User: A glutamate sits on a helix of bacterial nicotinamide-nucleotide amidase, its charge right beside a stretch of greasy side chains. How does a 66-residue minibinder meet that site?

The target: MATAESCTGGLVAASITTVPGASSVFTHGFVTYANAAKAQMLGVPEDMLDMAGAVSEPVARAMAEGARARAGVDVAVAITGIAGPDGGTLEKPVGTVWFGLAGPAESLTYHKIFHGNRDEIRTQSVSFALKLLEQEGEKI

The starting binder: MEKLLSRLSPEQRELFLRAYSVGGISEEEGEELVDRLEKIKHKKLRDILFRSVMLFAAAKKERENQ

Modelled complex:
């Protein structure tokens, strides 16, 4: 499995790799904090970033699919969101997080609006990403 | 509680009870996690995900208490 992280900054990969022997199942963690990194590392189309923004359904899906393809793995999870305290809008308030989940059969996306400060939003995002990996792990 | 613990190895019980004691995971959440993970046939993936969730849940709550 692999991760593609933005707002979580590598925390999902860190939570997995804290377990001794995690390298047997986890091979790649991509931290694509800037939009250019999402395009360069994961192949997220630049026009998609311009049109939909980094925190969006299509970008989260493209990040997950890109991570899965580049890592050559069975499953990848992507996380892109607005952890705050700034950066929110009326349509995408602080706490808005999109998740992508790319598996062998299909890709899924999830939308959450988490409450709390920056650390709490990031922490809830990690917990949800781990749950998605569990869900998809059932299929492989 | 005894039902949940009977589904876990001694090492898994230790991790669950650590997370549970600090309020990082409830008994119901533990049962739901085990139910999901039992569907994963890949033994190492199952073990890594269990440990990742438990250690993260405990660490999250321990940070909040500092």
């Amino acid at each position: 499995m692999a991760t593609a992280e933005s707002c979580t900054g590598g925390l999902v990969a860190a939570s997995i790799t804290t377990v001794p022997g995690a390298s047997s199942v986890f091979t790649h963690g991509f931290v694509t904090y800037a939009n250019a990194a999402k395009a360069q590392m994961l192949g997220v189309p630049e026009d998609m970033l311009d049109m939909a923004g980094a925190v969006s359904e299509p970008v989260a899906r493209a990040m997950a699919e890109g991570a899965r393809a580049r890592a050559g793995v069975d499953v990848a999870v992507a996380i892109t969101g607005i952890a705050g305290p700034d950066g929110g809008t009326l349509e995408k308030p602080v706490g808005t997080v999109w998740f992508g989940l790319a598996g062998p059969a299909e890709s899924l996306t999830y939308h959450k609006i988490f409450h709390g400060n920056r650390d709490e939003i990031r922490t809830q995002s990690v917990s949800f990403a781990l749950k998605l990996l569990e869900q998809e792990g059932e299929k492989i | 509680m005894e039902k949940l613990l009977s589904r876990l190895s001694p090492e898994q019980r230790e991790l669950f009870l650590r997370a549970y004691s600090v309020g990082g995971i409830s008994e119901e959440e533990g049962e739901e996690l085990v139910d999901r993970l039992e569907k994963i046939k890949h033994k190492k993936l199952r073990d890594i995900l269990f440990r990742s969730v438990m250690l993260f849940a405990a660490a999250k709550k321990e940070r909040e208490n500092q």

Reply: That glutamate is the target's E134, and it forms a salt bridge with binder R36 in helix 3. The binder's helix 4 lies across the neighboring surface, including target V19, V25, V126 and L130. All structures here are computed, and every effect on binding comes from calculation rather than experiment. Each mutant is a change to the binder, compared with the parent, the best design so far.

User: Sort K39F into one of three bins: stronger binder, weaker binder, or no change.

Reply: A weaker binder, as predicted. K39, in helix 3, rests against target E138, and the mutant has no reliable docked position. Lysine's positive charge probably suits that acidic neighbor better than a neutral ring does.

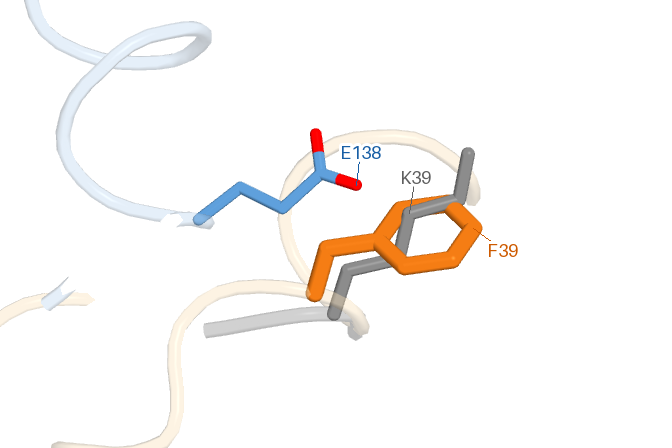
K39F overlaid on the parent's pose near target E138, with the old side chain gray, the new one orange and target residues blue. Here and below, any dashes link polar atoms that lie close in one sampled model; the text follows the consensus of the predictions, so the two can differ.

User: Is K44W something I'd regret ordering?

Reply: Probably; predicted binding gets worse. K44, in helix 4, lies against target S24 and V25. With tryptophan the binder cannot be placed confidently, perhaps because a rigid double ring fits poorly where a flexible chain lay.

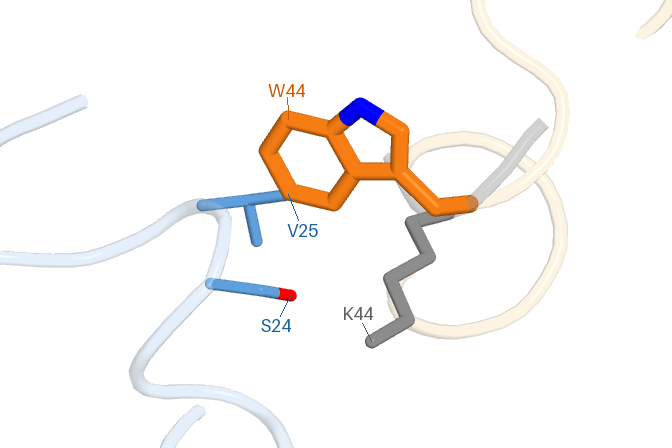
K44W overlaid on the parent's pose, with target S24 and V25.

User: What is the net effect of I40V?

Reply: A net loss in predicted binding. I40, in the loop between helices 3 and 4, covers target G137. The mutant's placement is uncertain, but glycine offers no side chain to meet, so the shorter valine may fall short of the surface.

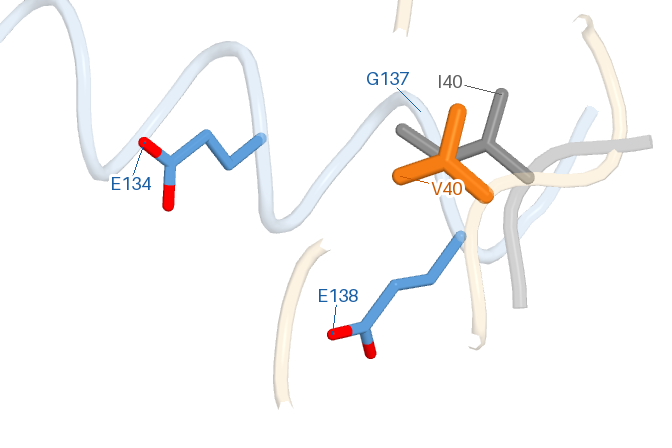
I40V with target E134, G137 and E138.

User: Would L37F/K39Y be a gain or a loss?

Reply: A predicted loss. In the parent, these helix 3 residues touch target E134 and E138, respectively. With two rings facing the glutamates and a positive charge gone, no dependable pose emerges. Either mutation could be responsible.

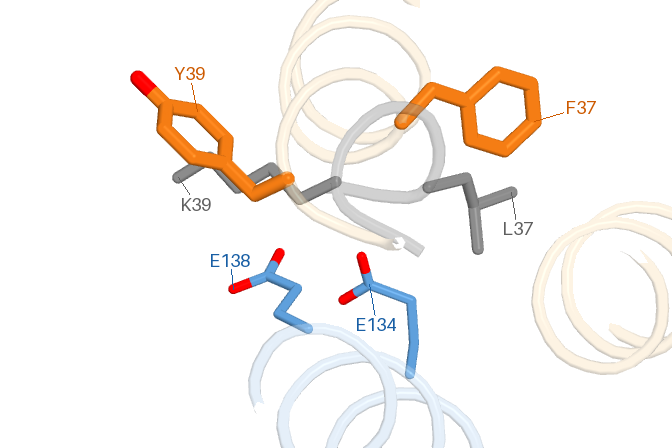
L37F/K39Y with target E134 and E138.

User: Does A58P undermine what the parent does well?

Reply: Yes, it undermines predicted binding. A58 has no steady contact with the target, yet the mutant docks only uncertainly. Proline lacks a backbone amide hydrogen and may disrupt helix 4, which carries most of the interface.

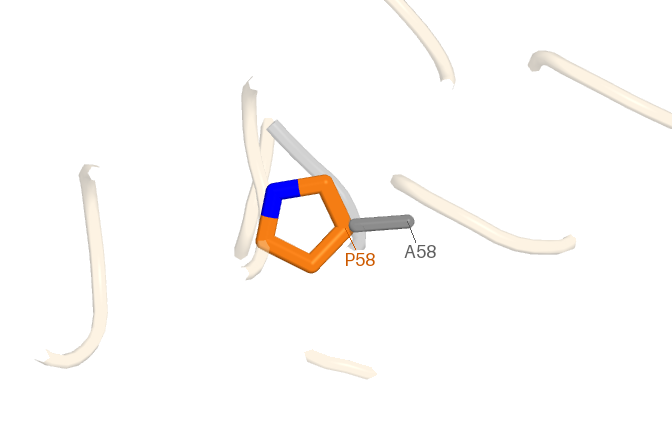
A58P overlaid on the parent's pose, with no target residue near enough to draw.

User: Does binding survive S52T intact?

Reply: Yes, and it is predicted to improve. S52, in helix 4, hydrogen-bonds to the backbone of target S15, whereas threonine packs against target S15, I16 and L130. Its extra methyl group plausibly fills a small hydrophobic space. The gain comes even though binder L45, L55 and F56 lose their hold on target I140, T18 and S15, respectively. This mutant becomes the parent.

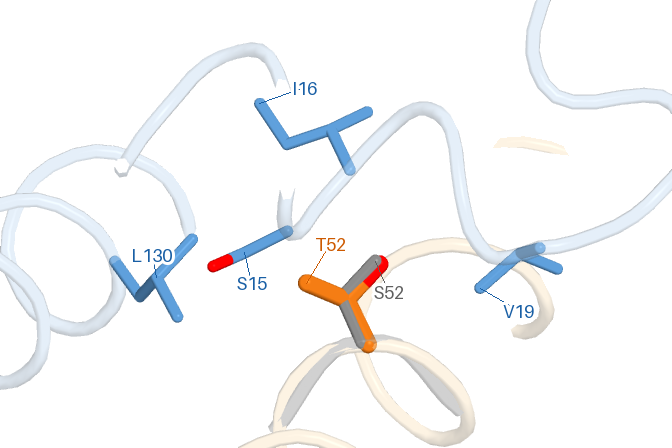
S52T with target S15, I16, V19 and L130.

User: Which bin does K60V fall into: stronger, weaker or unchanged?

Reply: Stronger, by prediction. Both residues touch target T123 from the far end of helix 4, and compact, uncharged valine may sit more comfortably against threonine's methyl group. Binder L45 also regains target I140, while binder F56 loses target S127. K60V is carried forward with S52T.

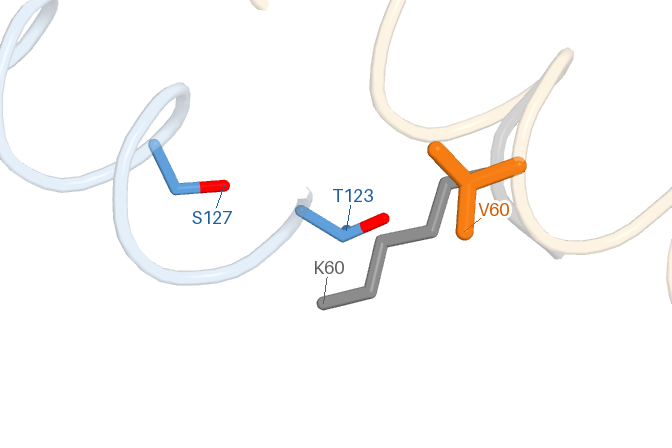
K60V with target T123 and S127.

User: Would I regret ordering L55K?

Reply: Probably; predicted binding gets much worse. L55, in helix 4, only grazes target T18 and V19, and the mutant has no trustworthy pose. Such light contact hardly explains so large a loss, though a charge may be unwelcome beside this greasy patch.

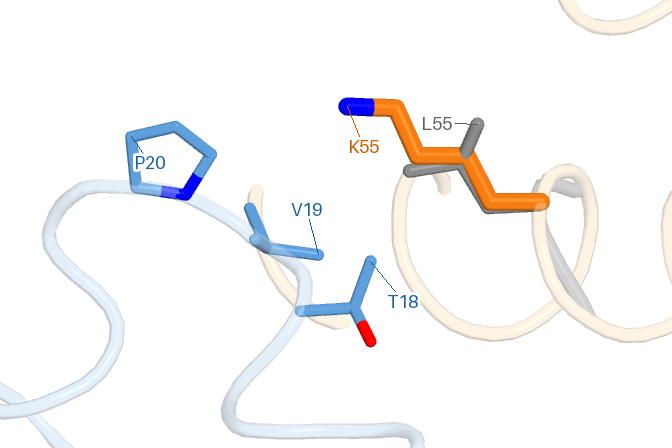
L55K overlaid on the parent's pose, with target T18, V19 and P20.

User: What is the net effect of changing the parent to I48F/V60K?

Reply: A large net loss in computed binding. I48, in helix 4, nestles among target V19, A22 and V25, while V60 meets target T123. The mutant cannot be docked with confidence. Phenylalanine may crowd its site, but V60K also undoes an earlier gain, so the blame cannot be assigned to one alone.

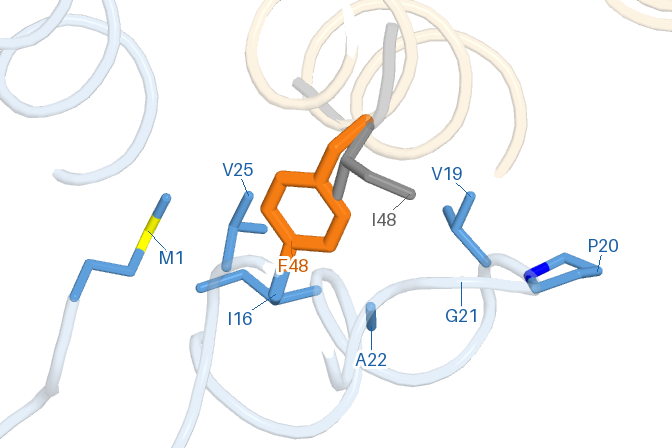
The I48F mutation with nearby target residues, including V19, A22 and V25.

User: Is E11R/R51L a gain or a loss?

Reply: A loss, in the predictions. E11, in helix 2, has no steady target contact, and the arginine replacing it just brushes target P20. In helix 4, L51 touches target V19 as R51 does. These small differences don't account for the result.

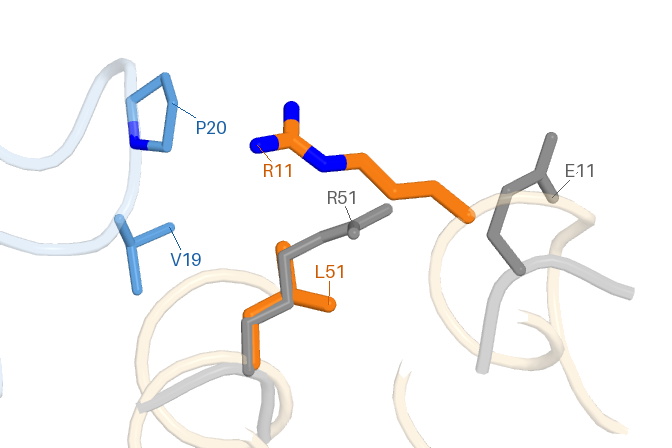
E11R/R51L with target V19 and P20.

User: Does R51L alone undermine the parent?

Reply: Yes, predicted binding falls, so R51L can cause a loss without E11R. Leucine keeps the contact with target V19, and binder I40 even picks up target E138. The contacts leave the decline unexplained.

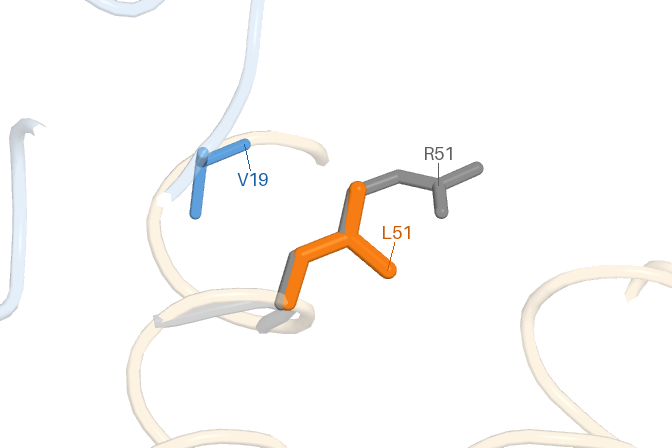
R51L with target V19.

User: Does binding come through K39Y intact?

Reply: No, it is predicted to weaken sharply. Tyrosine still lies against target E138, so touching that residue is not enough. Every mutant with a ring at position 39 has lost ground, which suggests that lysine's charge or flexibility matters.

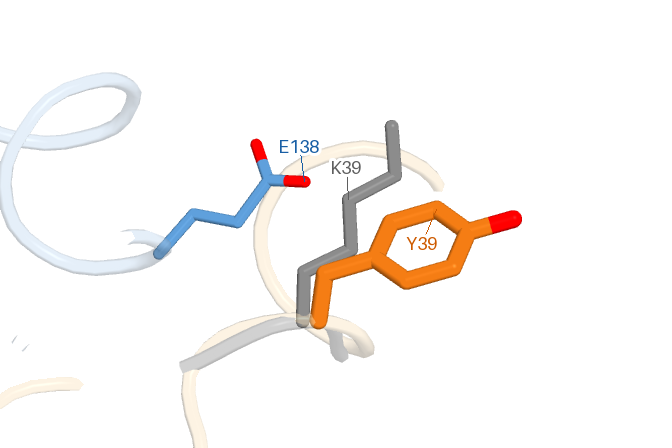
K39Y with target E138.

User: Sort E11R/L15A: stronger binder, weaker binder, or no change?

Reply: A stronger binder, as modelled. Neither helix 2 position touches the target steadily, before or after, so the effect looks indirect. Binder R51 gains a hydrogen bond to the backbone of target P20, and binder I40 reaches target E138. Binder R36 also loses contact with target K131, possibly easing repulsion between two positive charges. Neither mutation can take sole credit, and both pass into the new parent.

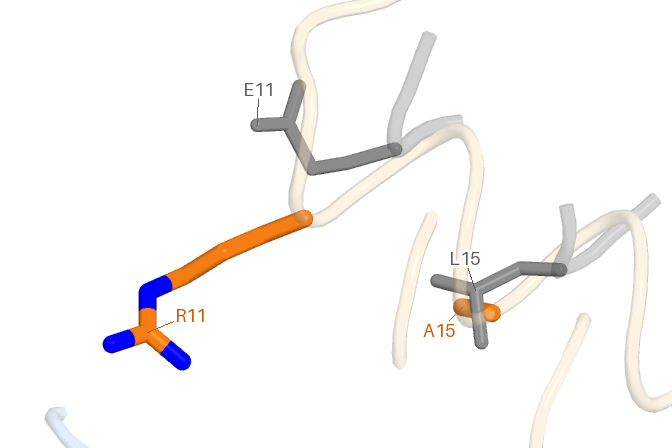
E11R/L15A, with no target residue near enough to draw.

User: Is I40Y an order I'd regret?

Reply: Probably; computed binding is far worse. I40 now packs against target E134, G137 and E138. Tyrosine keeps those contacts and hydrogen-bonds to both the side chain and backbone of E134, but the binder shifts. Its L37 and L49 lose target E134, and its L45 loses target I140. The ring seems to gain local bonds at the expense of the wider fit.

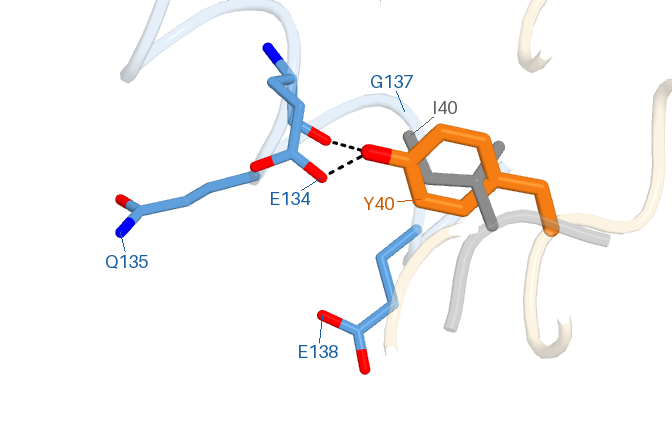
I40Y with target E134, Q135, G137 and E138.

User: What does F56S do to binding, on balance?

Reply: It brings a large predicted loss. F56, in helix 4, presses against target T123 and V126, while serine only skims target S15, V126 and L130. A small polar side chain probably leaves bare the nonpolar surface that the ring covers.

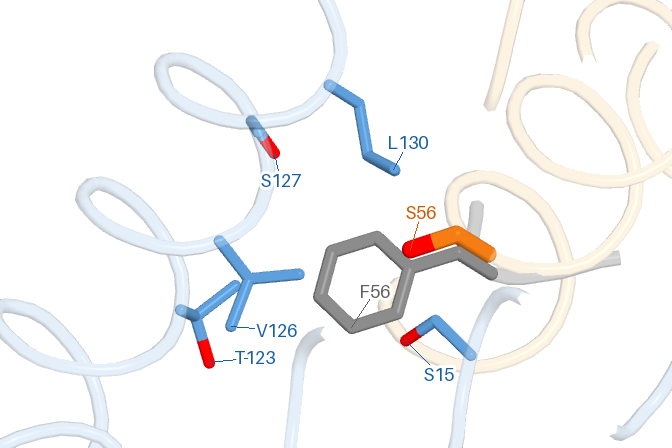
F56S with target S15, T123, V126, S127 and L130.

User: On the current parent, would R51L be a gain or a loss?

Reply: Neither one; predicted binding is about the same. Leucine keeps target V19 but gives up the hydrogen bond to the backbone of target P20, which binder R11 takes over. That may compensate. In the earlier E11R/R51L mutant, which still has binder L15, R11 only brushes P20, so the tolerance appears to depend on the surroundings. The parent keeps R51.

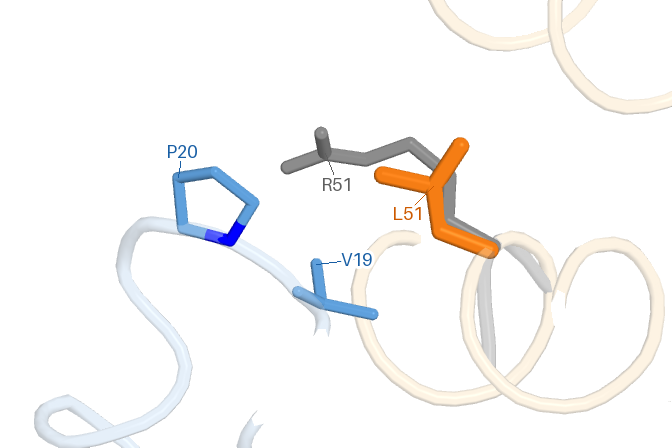
R51L with target V19 and P20.

User: Does L37R undermine what the parent has going for it?

Reply: Yes, it lowers expected binding. L37 packs against target E134, and although arginine could in principle pair with that glutamate, it makes no steady target contact. With binder R36 already supplying the salt bridge, position 37 seems more useful for packing.

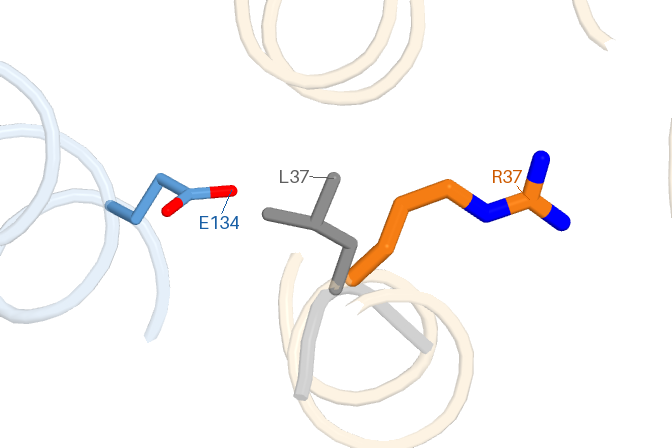
L37R with target E134.

User: Does binding survive A57R?

Reply: Yes, essentially intact in the predictions. Neither alanine nor arginine at this helix 4 position holds a contact with the target. The adjacent F56 adds contacts with target S127 and L130, but without a clear benefit, so the parent stays as it is.

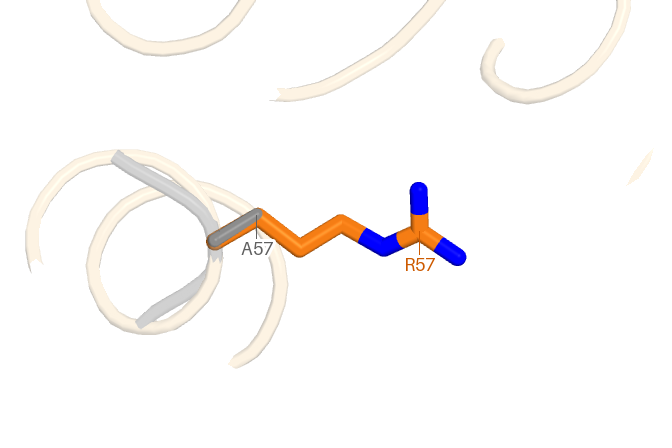
A57R, with no target residue near enough to draw.

User: And which bin for S21A: stronger, weaker or no change?

Reply: No appreciable predicted change. This helix 2 position makes no steady target contact with either side chain, so removing the hydroxyl probably costs the interface little. The mutation is not kept.

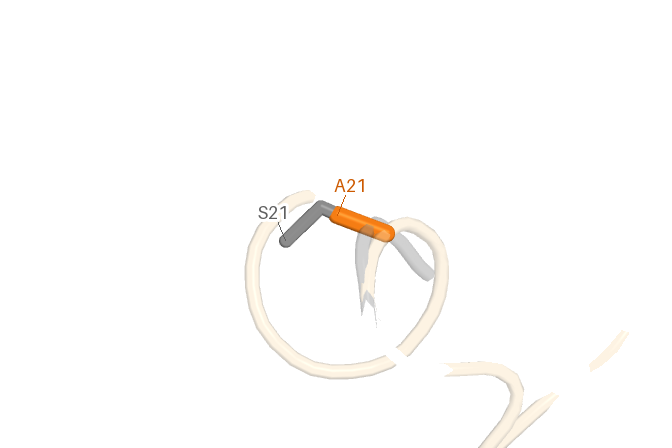
S21A, with no target residue near enough to draw.

User: Which design comes out best overall?

Reply: The one carrying E11R/L15A/S52T/K60V. Its interface is modelled with confidence, and its predicted binding is far better than the starting design's.

Its sequence: MEKLLSRLSPRQREAFLRAYSVGGISEEEGEELVDRLEKIKHKKLRDILFRTVMLFAAAVKERENQ

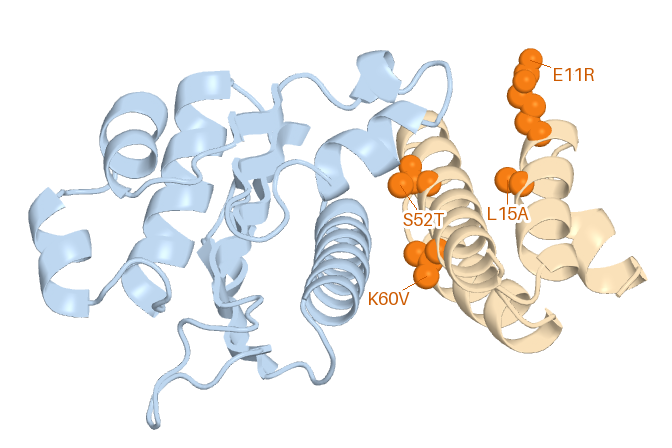
The whole final complex, with the target pale blue, the binder pale orange and side chains that differ from the start as orange spheres.

User: So what does this target want from a binder?

Reply: The predictions favor a helix of closely fitted, mostly hydrophobic side chains. Binder L45 and I48 cover the patch around target M1, V19, A22 and V25, while binder L49 and V53 meet target L133 and L130, respectively. Small branched residues do well at positions 52 and 60: threonine against target S15, I16 and L130, and valine against target T123. Between them, position 56 favors a large nonpolar group, phenylalanine, over target T123 and V126.

Along the acidic edge, the favored arrangement has binder R36 paired with target E134, leucine at 37 packed beside it, and lysine at 39 against target E138. Isoleucine at 40 does better over target G137 than either a smaller or a larger replacement. Arginine is the safer choice at 51, near target V19 and P20, and the E11R/L15A pair helps without steady contacts of its own.

The predictions argue against aromatic rings at 39, 40 and 44, arginine at 37, lysine at 55, serine at 56 and proline at 58, with phenylalanine at 48 suspect but never tested alone. They favor a snug fit across the whole site over added hydrogen bonds that push the binder out of place.